A binder for this site has to cover a greasy strip of leucine, isoleucine, valine and methionine side chains while also accommodating the charges around it, with arginines and lysine along one helix and glutamates along the next. The target is a putative bacterial repressor, possibly just one domain of it, and the binder is a three-helix minibinder of 83 residues. All structures and binding outcomes here are predictions, untested by experiment.

Target sequence: MAKKTRHKGDEAGRPAKTLHVDAEHKAAVGRRLRRIEGQVRGIEQMIEEDRYCVDILTQIAAVHSGLRAVAKETLRHHLRHCVRDAMANDPGSLERTIEELLEVYHRVR

Starting design: GPEDIDFDDFDFDDPEDQEELHRNRNDPEVLRELFEYLKRRIIEKLSEGGDEEEVEEEVADPLEELREVFEELIKEAEEEAKQ

Here is the predicted structure of the unmutated complex.
Amino acid sequence: MAKKTRHKGDEAGRPAKTLHVDAEHKAAVGRRLRRIEGQVRGIEQMIEEDRYCVDILTQIAAVHSGLRAVAKETLRHHLRHCVRDAMANDPGSLERTIEELLEVYHRVR
Amino acid sequence: GPEDIDFDDFDFDDPEDQEELHRNRNDPEVLRELFEYLKRRIIEKLSEGGDEEEVEEEVADPLEELREVFEELIKEAEEEAKQ
């Protein structure tokens, strides 16, 4: 049921403006992920039907391409906000934050 | 004083330099120089002990995403200056 109470020492509210941008990003990524879910279920069906392995591998490649597009959009969205936030509030973190994001993206691609 | 920030001498942990970057955060030329600095630094760090040209090719896609983000910031800064 309800599991645990979160403790917050201090509250810092985020500006409402970023909620609009986040919603558009979430919707676009969500539509692509729902398509990918269908493609994965299609792969399961192809395996159950004993479909030709090349056809299955081709569909797997399509799923991989879709996931790569999600990663690219996620990186781009986060980079835009990270750069602006660091320049406004914590420039000392800028170089490290960009390095970490690019390193993770390189591993995921 | 100079109009440009020289990021090779910039100390991102120094409060005075932080304030200078903050004041110029919407200057198109500062944004261009910052991108080139970050790109160079990232390639240098990822290629420690290795071949920078090979690393640059390997990370070309994410560096292009970073470049596109900066181009959007620069475009926005140029549009605000025209109002």

Each step mutates the reference, meaning the best design so far, and is compared with it. At the start, the binder's first helix lies by target Met87 and Pro91, its second runs along target Leu94 to Leu102, and its third follows the basic stretch from target Lys72 to Arg84.

The first step, Phe70Gln, is expected to reduce affinity. In the reference, this ring on the binder's third helix rests against target Val83. The glutamine variant cannot be placed reliably, so its contacts are unknown, but a polar amide is plausibly a poor cover for valine. Phe70 stays.

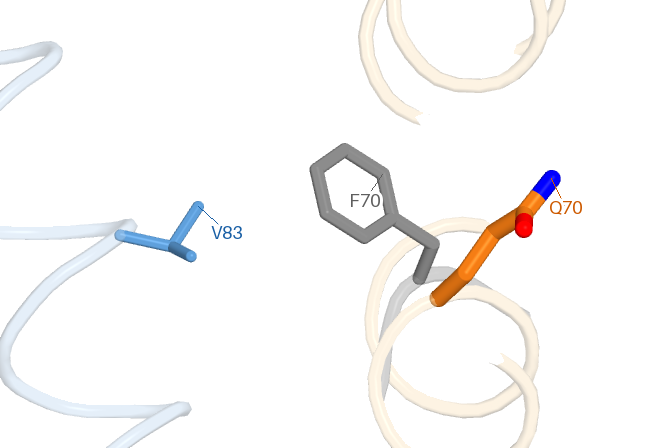
Phe70Gln beside target Val83, with the old side chain in gray, the new one in orange and target residues in blue. These views use one predicted model apiece and draw its polar contacts as dashes; some don't hold up in repeat predictions, and the text doesn't count them.

With Leu21Glu and Glu65Lys, the design is expected to be a much weaker binder, and the pair is dropped. Binder Leu21 lies against target Met87 and Pro91, while binder Glu65 touches target Leu75 and forms a salt bridge with target Lys72. The variant's pose is too uncertain to read. Either mutation could be responsible, since one puts a charge on a nonpolar patch and the other turns attraction into likely repulsion.

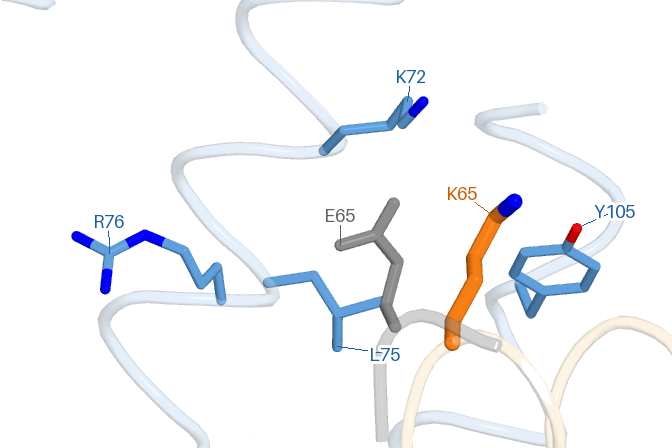
Glu65Lys with target Lys72, Leu75, Arg76 and Tyr105.

Val59Tyr and Leu73Phe, both on the third helix, come out ahead in the prediction. Val59 only grazes target His106, whereas tyrosine lies against both that residue and target Glu103. Leu73 meets target Arg84, and phenylalanine extends the contact to target Arg80 and Val83. The larger side chains probably bury more surface, though their shares cannot be separated. Both enter the reference.

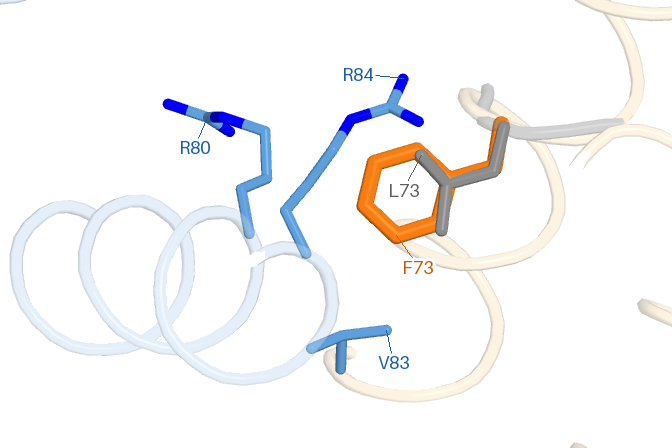
Leu73Phe with target Arg80, Val83 and Arg84.

Combining Glu65Asp with Phe73Gln is expected to lower affinity. The shorter aspartate keeps the salt bridges to target Lys72 and Arg76 but no longer nestles against target Lys72 or Leu75. Glutamine at binder position 73 merely brushes target Val83, Arg84 and Met87. Since those charge pairs survive, lost packing is the likelier cause. Neither mutation is kept.

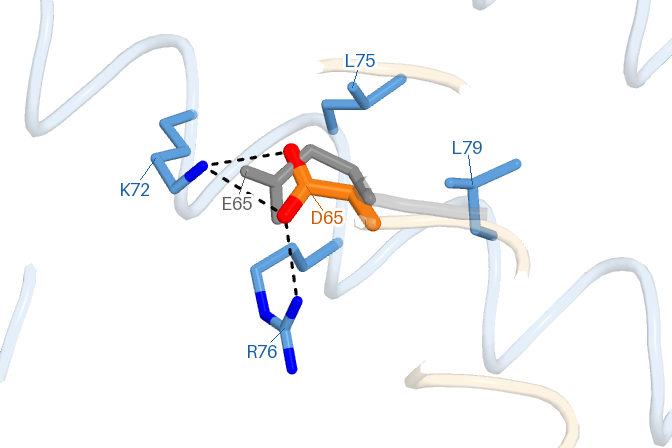
Glu65Asp with target Lys72, Leu75, Arg76 and Leu79.

Next, Val69Ile and Phe73Ala leave the design behind in the prediction. Binder Val69 touches target Leu79 and Arg80, but isoleucine holds only Leu79 despite its extra carbon. Alanine makes none of the contacts of the Phe73 ring. Both mutations uncover part of the same target helix, which may explain the result, and the reference stands.

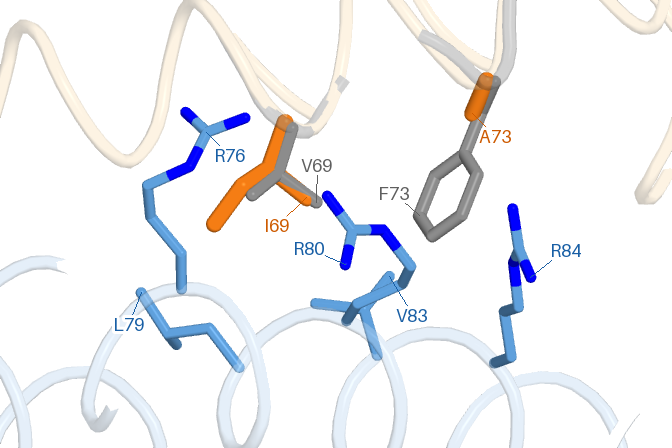
Val69Ile and Phe73Ala with target Arg76, Leu79, Arg80, Val83 and Arg84.

A variant carrying Gln18Phe, Leu46His and Phe73Tyr is expected to be a weaker binder. Phe18 meets target Pro91 just as glutamine does, and His46 adds a hydrogen bond to target Glu103, which leucine already touches. Tyr73 keeps target Val83 but trades Arg80 and Arg84 for Met87, perhaps shifting to accommodate its hydroxyl. The binder also loses a backbone hydrogen bond from Phe12 to target Gly92. No single cause is isolated, and all three are discarded.

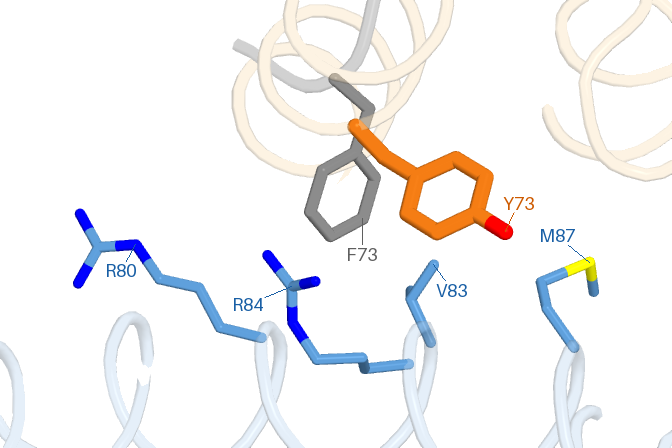
Phe73Tyr with target Arg80, Val83, Arg84 and Met87.

Glu68Asp together with Phe70Leu is expected to reduce affinity. Either acid at binder position 68 pairs with target Arg76, while Leu70 hardly reaches target Val83. Taken with the glutamine result, this suggests that position 70 needs the reach of its ring as well as a nonpolar surface. The reference is unchanged.

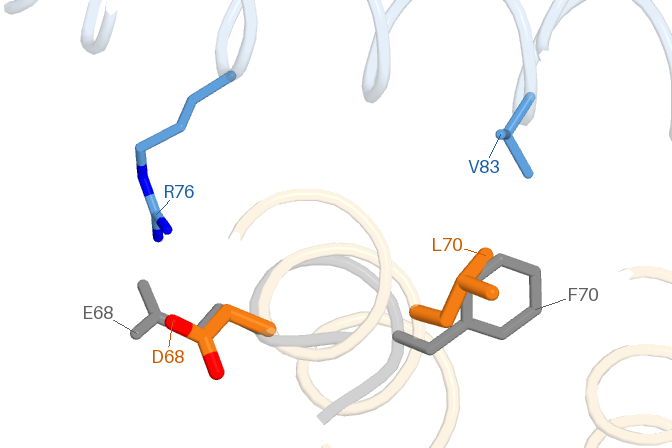
Glu68Asp and Phe70Leu with target Arg76 and Val83.

Arg25Lys, Ile42Ser and Leu46Ala leave the expected affinity about the same. On the second helix, serine only skims target Ile98, Glu99 and Leu102, which isoleucine covers, and alanine loses target Glu103. In return, the binder's loop residue Lys25 sits closer to target Met87 than arginine does, and binder Tyr37 gains a hydrogen bond to target Glu95. These gains may offset the losses, or positions 42 and 46 may contribute little. The variant is not adopted.

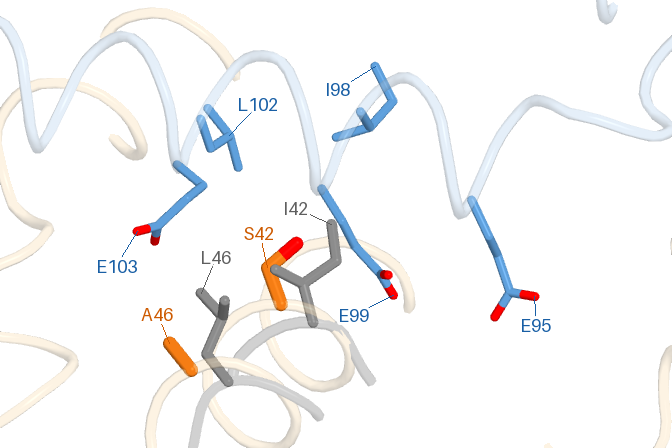
Ile42Ser and Leu46Ala with target Glu95, Ile98, Glu99, Leu102 and Glu103.

The combination of Leu31Tyr, Pro62Phe and Lys75Glu is expected to enhance affinity. Binder Pro62 touches target Leu102, Tyr105 and His106. Phenylalanine reaches into a cluster formed by target Leu75, Ile98, Leu101, Leu102 and Tyr105, and its backbone hydrogen-bonds to Tyr105, something helped in principle by the amide hydrogen that proline lacks. Tyr31 keeps leucine's contact with target Met87, and binder position 75 has no lasting contact either way. Filling the cluster is the most plausible source of the gain, though it is not tested alone. All three are carried forward.

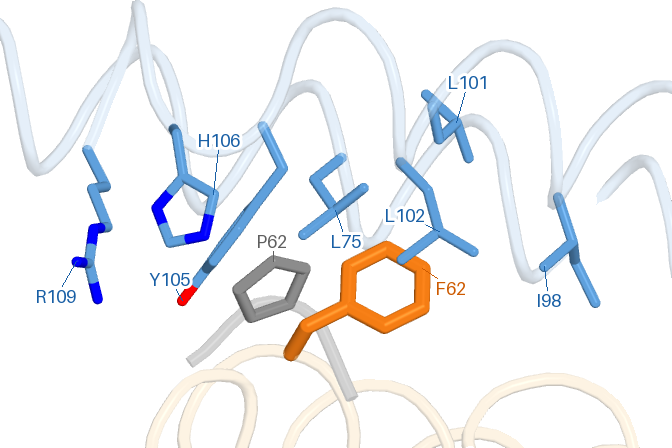
Pro62Phe with target Leu75, Ile98, Leu101, Leu102, Tyr105, His106 and Arg109.

Arg25Phe, Asp61Phe and Phe62Ile put the design far behind in the prediction. Ile62 loses target Ile98 and Leu101, along with the backbone hydrogen bond to Tyr105. Phe61 gives up aspartate's salt bridge with target Arg68 for a contact with target Lys72, while Phe25 touches target Met87 as arginine does. The new rings apparently cannot make up for a half-filled cluster and a missing charge pair, and none of the mutations is retained.

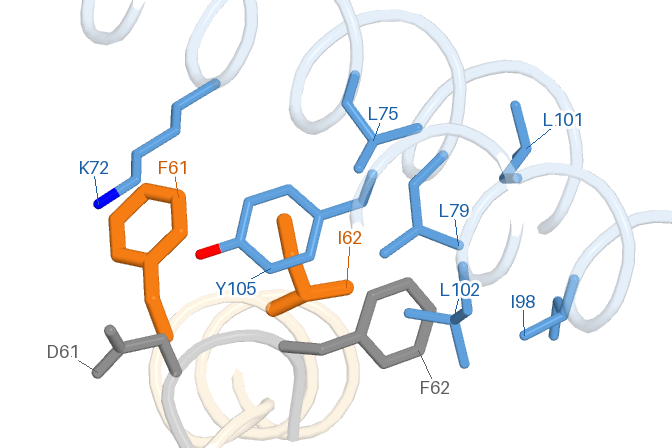
Phe62Ile and Asp61Phe with target Lys72, Leu75, Leu79, Ile98, Leu101, Leu102 and Tyr105.

With Glu58Trp and Val69Met, a much weaker binder is expected. Binder Glu58 hydrogen-bonds to target His106 and, through the backbone, to target Arg109. Tryptophan only leans on Arg109, and the neighbouring binder Tyr59 loses its hold on target Leu102 and His106. Met69 keeps valine's contacts and adds target Arg76, so the visible damage lies around position 58, although the methionine could contribute. The reference stays.

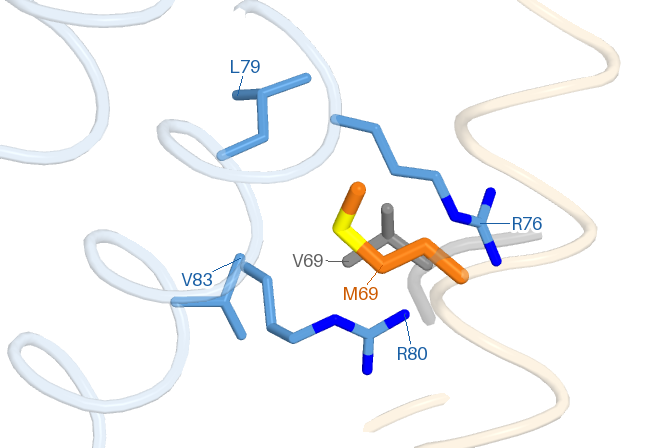
Val69Met with target Arg76, Leu79, Arg80 and Val83.

Glu72Asp and Glu76Asn come out level with the reference in the prediction. Binder Glu72 forms salt bridges with target Arg76 and Arg80, whereas aspartate just grazes Arg80. Binder Asn76 loses the glutamate's link to target Lys17. These charge pairs seem dispensable, perhaps because water competes for them at the edge of the interface. The glutamates remain.

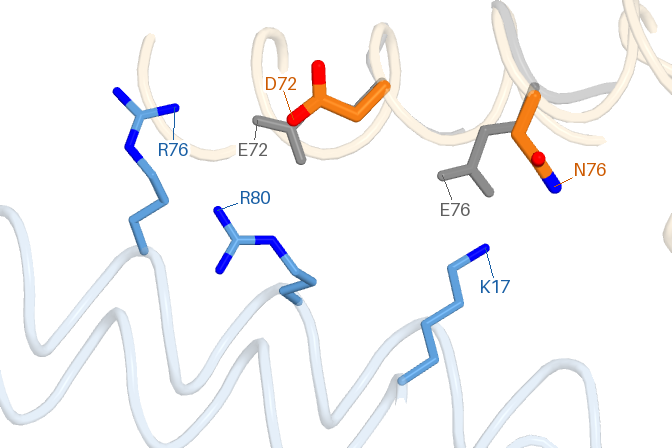
Glu72Asp and Glu76Asn with target Lys17, Arg76 and Arg80.

Making Phe12Tyr, Leu21Tyr and Lys45Asn together is expected to reduce affinity. Tyr21 keeps leucine's contacts and adds hydrogen bonds to the backbone of target Ala86 and Met87, but binder His22 loses its own to Met87 and Ala88. Tyr12 stays on target Pro91 without the backbone bond to Gly92, and Asn45 cannot replace lysine's salt bridge with target Glu99. The new polar contacts appear to be outweighed by those lost, and the set is dropped.

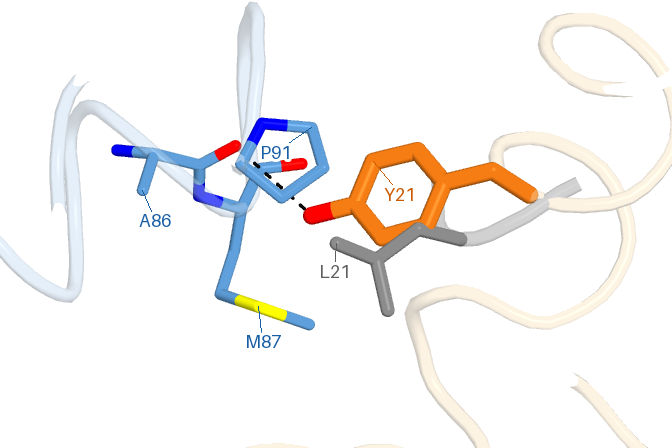
Leu21Tyr with target Ala86, Met87 and Pro91.

The variant with Leu21Val, Tyr37Arg and Arg41Lys falls behind in the prediction. The shorter Val21 touches target Met87 but no longer Pro91. Arg37 loses tyrosine's hydrogen bond to target Glu95 and finds no steady partner, while Lys41 preserves arginine's salt bridge to that glutamate. Positions 21 and 37 are therefore the likelier culprits. Nothing is carried forward.

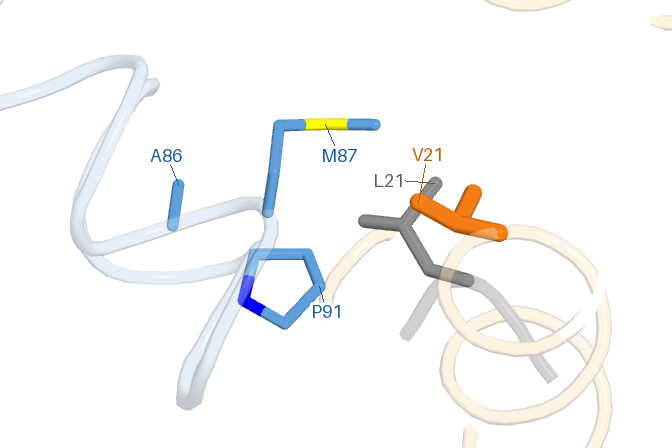
Leu21Val with target Ala86, Met87 and Pro91.

Leu63Phe is expected to give a stronger binder. Leucine at this third-helix position makes no consistent contact with the target, but phenylalanine reaches target Leu102, next to the surface covered by binder Phe62. Contacts also shift on the second helix, where binder Lys45 gains a salt bridge to target Glu95 and Tyr37 loses its hydrogen bond there. The gain belongs to this one mutation, probably through fuller burial of Leu102, and it joins the reference.

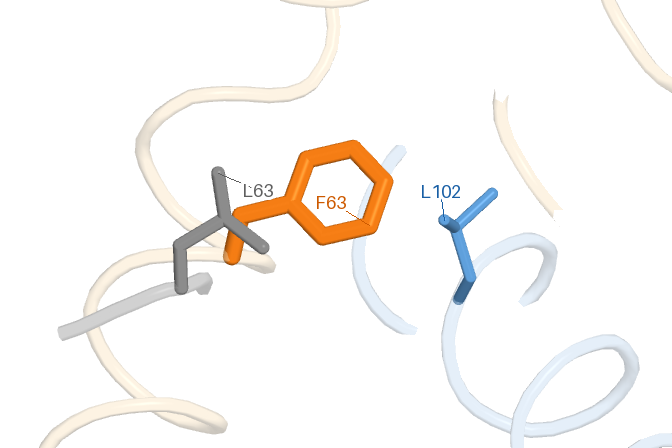
Leu63Phe beside target Leu102.

Tyr37Phe with Phe62Trp is expected to reduce affinity sharply. Binder Tyr37 now scarcely meets target Glu95, so removing its hydroxyl changes little that is visible. Trp62 retains most of the hydrophobic cluster but loses target Leu75, and binder Glu58, Asp61 and Phe63 each lose a contact. The larger indole may fit poorly and displace its neighbours. Both mutations are set aside.

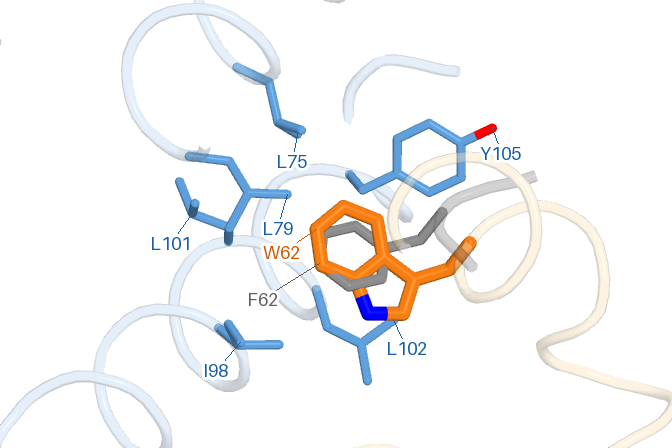
Phe62Trp with target Leu75, Leu79, Ile98, Leu101, Leu102 and Tyr105.

Asp27Asn, Glu52Pro and Phe73Leu bring no clear change in expected affinity. Binder positions 27 and 52 stay clear of the target. Leu73 loses target Arg80 but keeps Val83 and Arg84, and nearby binder glutamates gain salt bridges. Leucine thus seems adequate here, which hints that Val59Tyr supplied much of the earlier joint gain, although the background has since changed. The reference keeps Phe73.

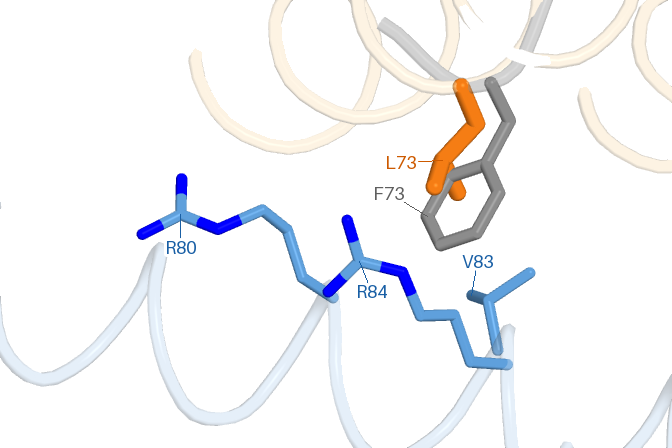
Phe73Leu with target Arg80, Val83 and Arg84.

Arg41Met, Asp61Ala and Phe62His come out well behind in the prediction. Met41 loses the salt bridge to target Glu95, and Ala61 loses aspartate's contact with target Arg109. Of the cluster that phenylalanine fills, His62 touches only target Tyr105. A smaller, polar ring probably suits those aliphatic side chains badly, though the other losses may add to the drop. The reference is retained.

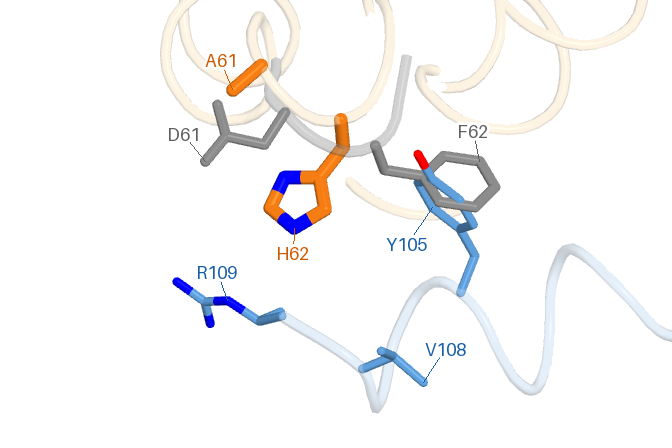
Phe62His and Asp61Ala with target Tyr105, Val108 and Arg109, with the old binder superimposed on the new pose.

The best design overall is the reference reached with Leu63Phe, which also carries Leu31Tyr, Val59Tyr, Pro62Phe, Leu73Phe and Lys75Glu. Its interface is modelled with confidence, and it is expected to be a much stronger binder than the starting design.

Final design: GPEDIDFDDFDFDDPEDQEELHRNRNDPEVYRELFEYLKRRIIEKLSEGGDEEEVEEEYADFFEELREVFEEFIEEAEEEAKQ

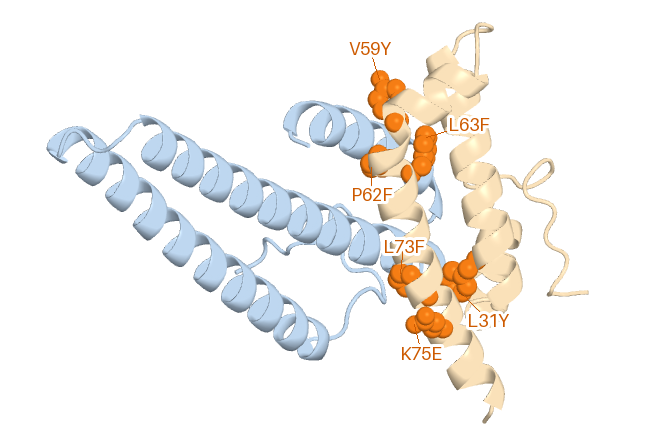
The final complex, with the target in pale blue, the binder in pale orange and side chains that differ from the start as orange spheres.

Above all, the predictions favor close nonpolar coverage of this target by the binder's third helix. Position 62 does best with phenylalanine, set among target Leu75, Ile98, Leu101, Leu102 and Tyr105. Designs with isoleucine, tryptophan or histidine there all fall far behind, though always with other mutations present. Phe63 and Tyr59 extend the cover over target Leu102 and His106. Against target Val83, the predictions favor phenylalanine at binder position 70 and phenylalanine or leucine at 73, over polar or very small side chains. No replacement tried improves on binder Val69, facing target Leu79, or Leu21, facing target Met87 and Pro91.

Around this core, the predictions favor keeping binder Glu58 by target His106, Glu65 by target Lys72 and Arg76, and positive side chains at binder positions 41 and 45 opposite target Glu95 and Glu99, although this evidence also comes from combined mutations. Binder positions 42, 46, 72 and 76 look more tolerant. The things to avoid are charge on the nonpolar patches, like charges facing each other, and added bulk or hydrogen bonds that cost neighbouring residues their contacts.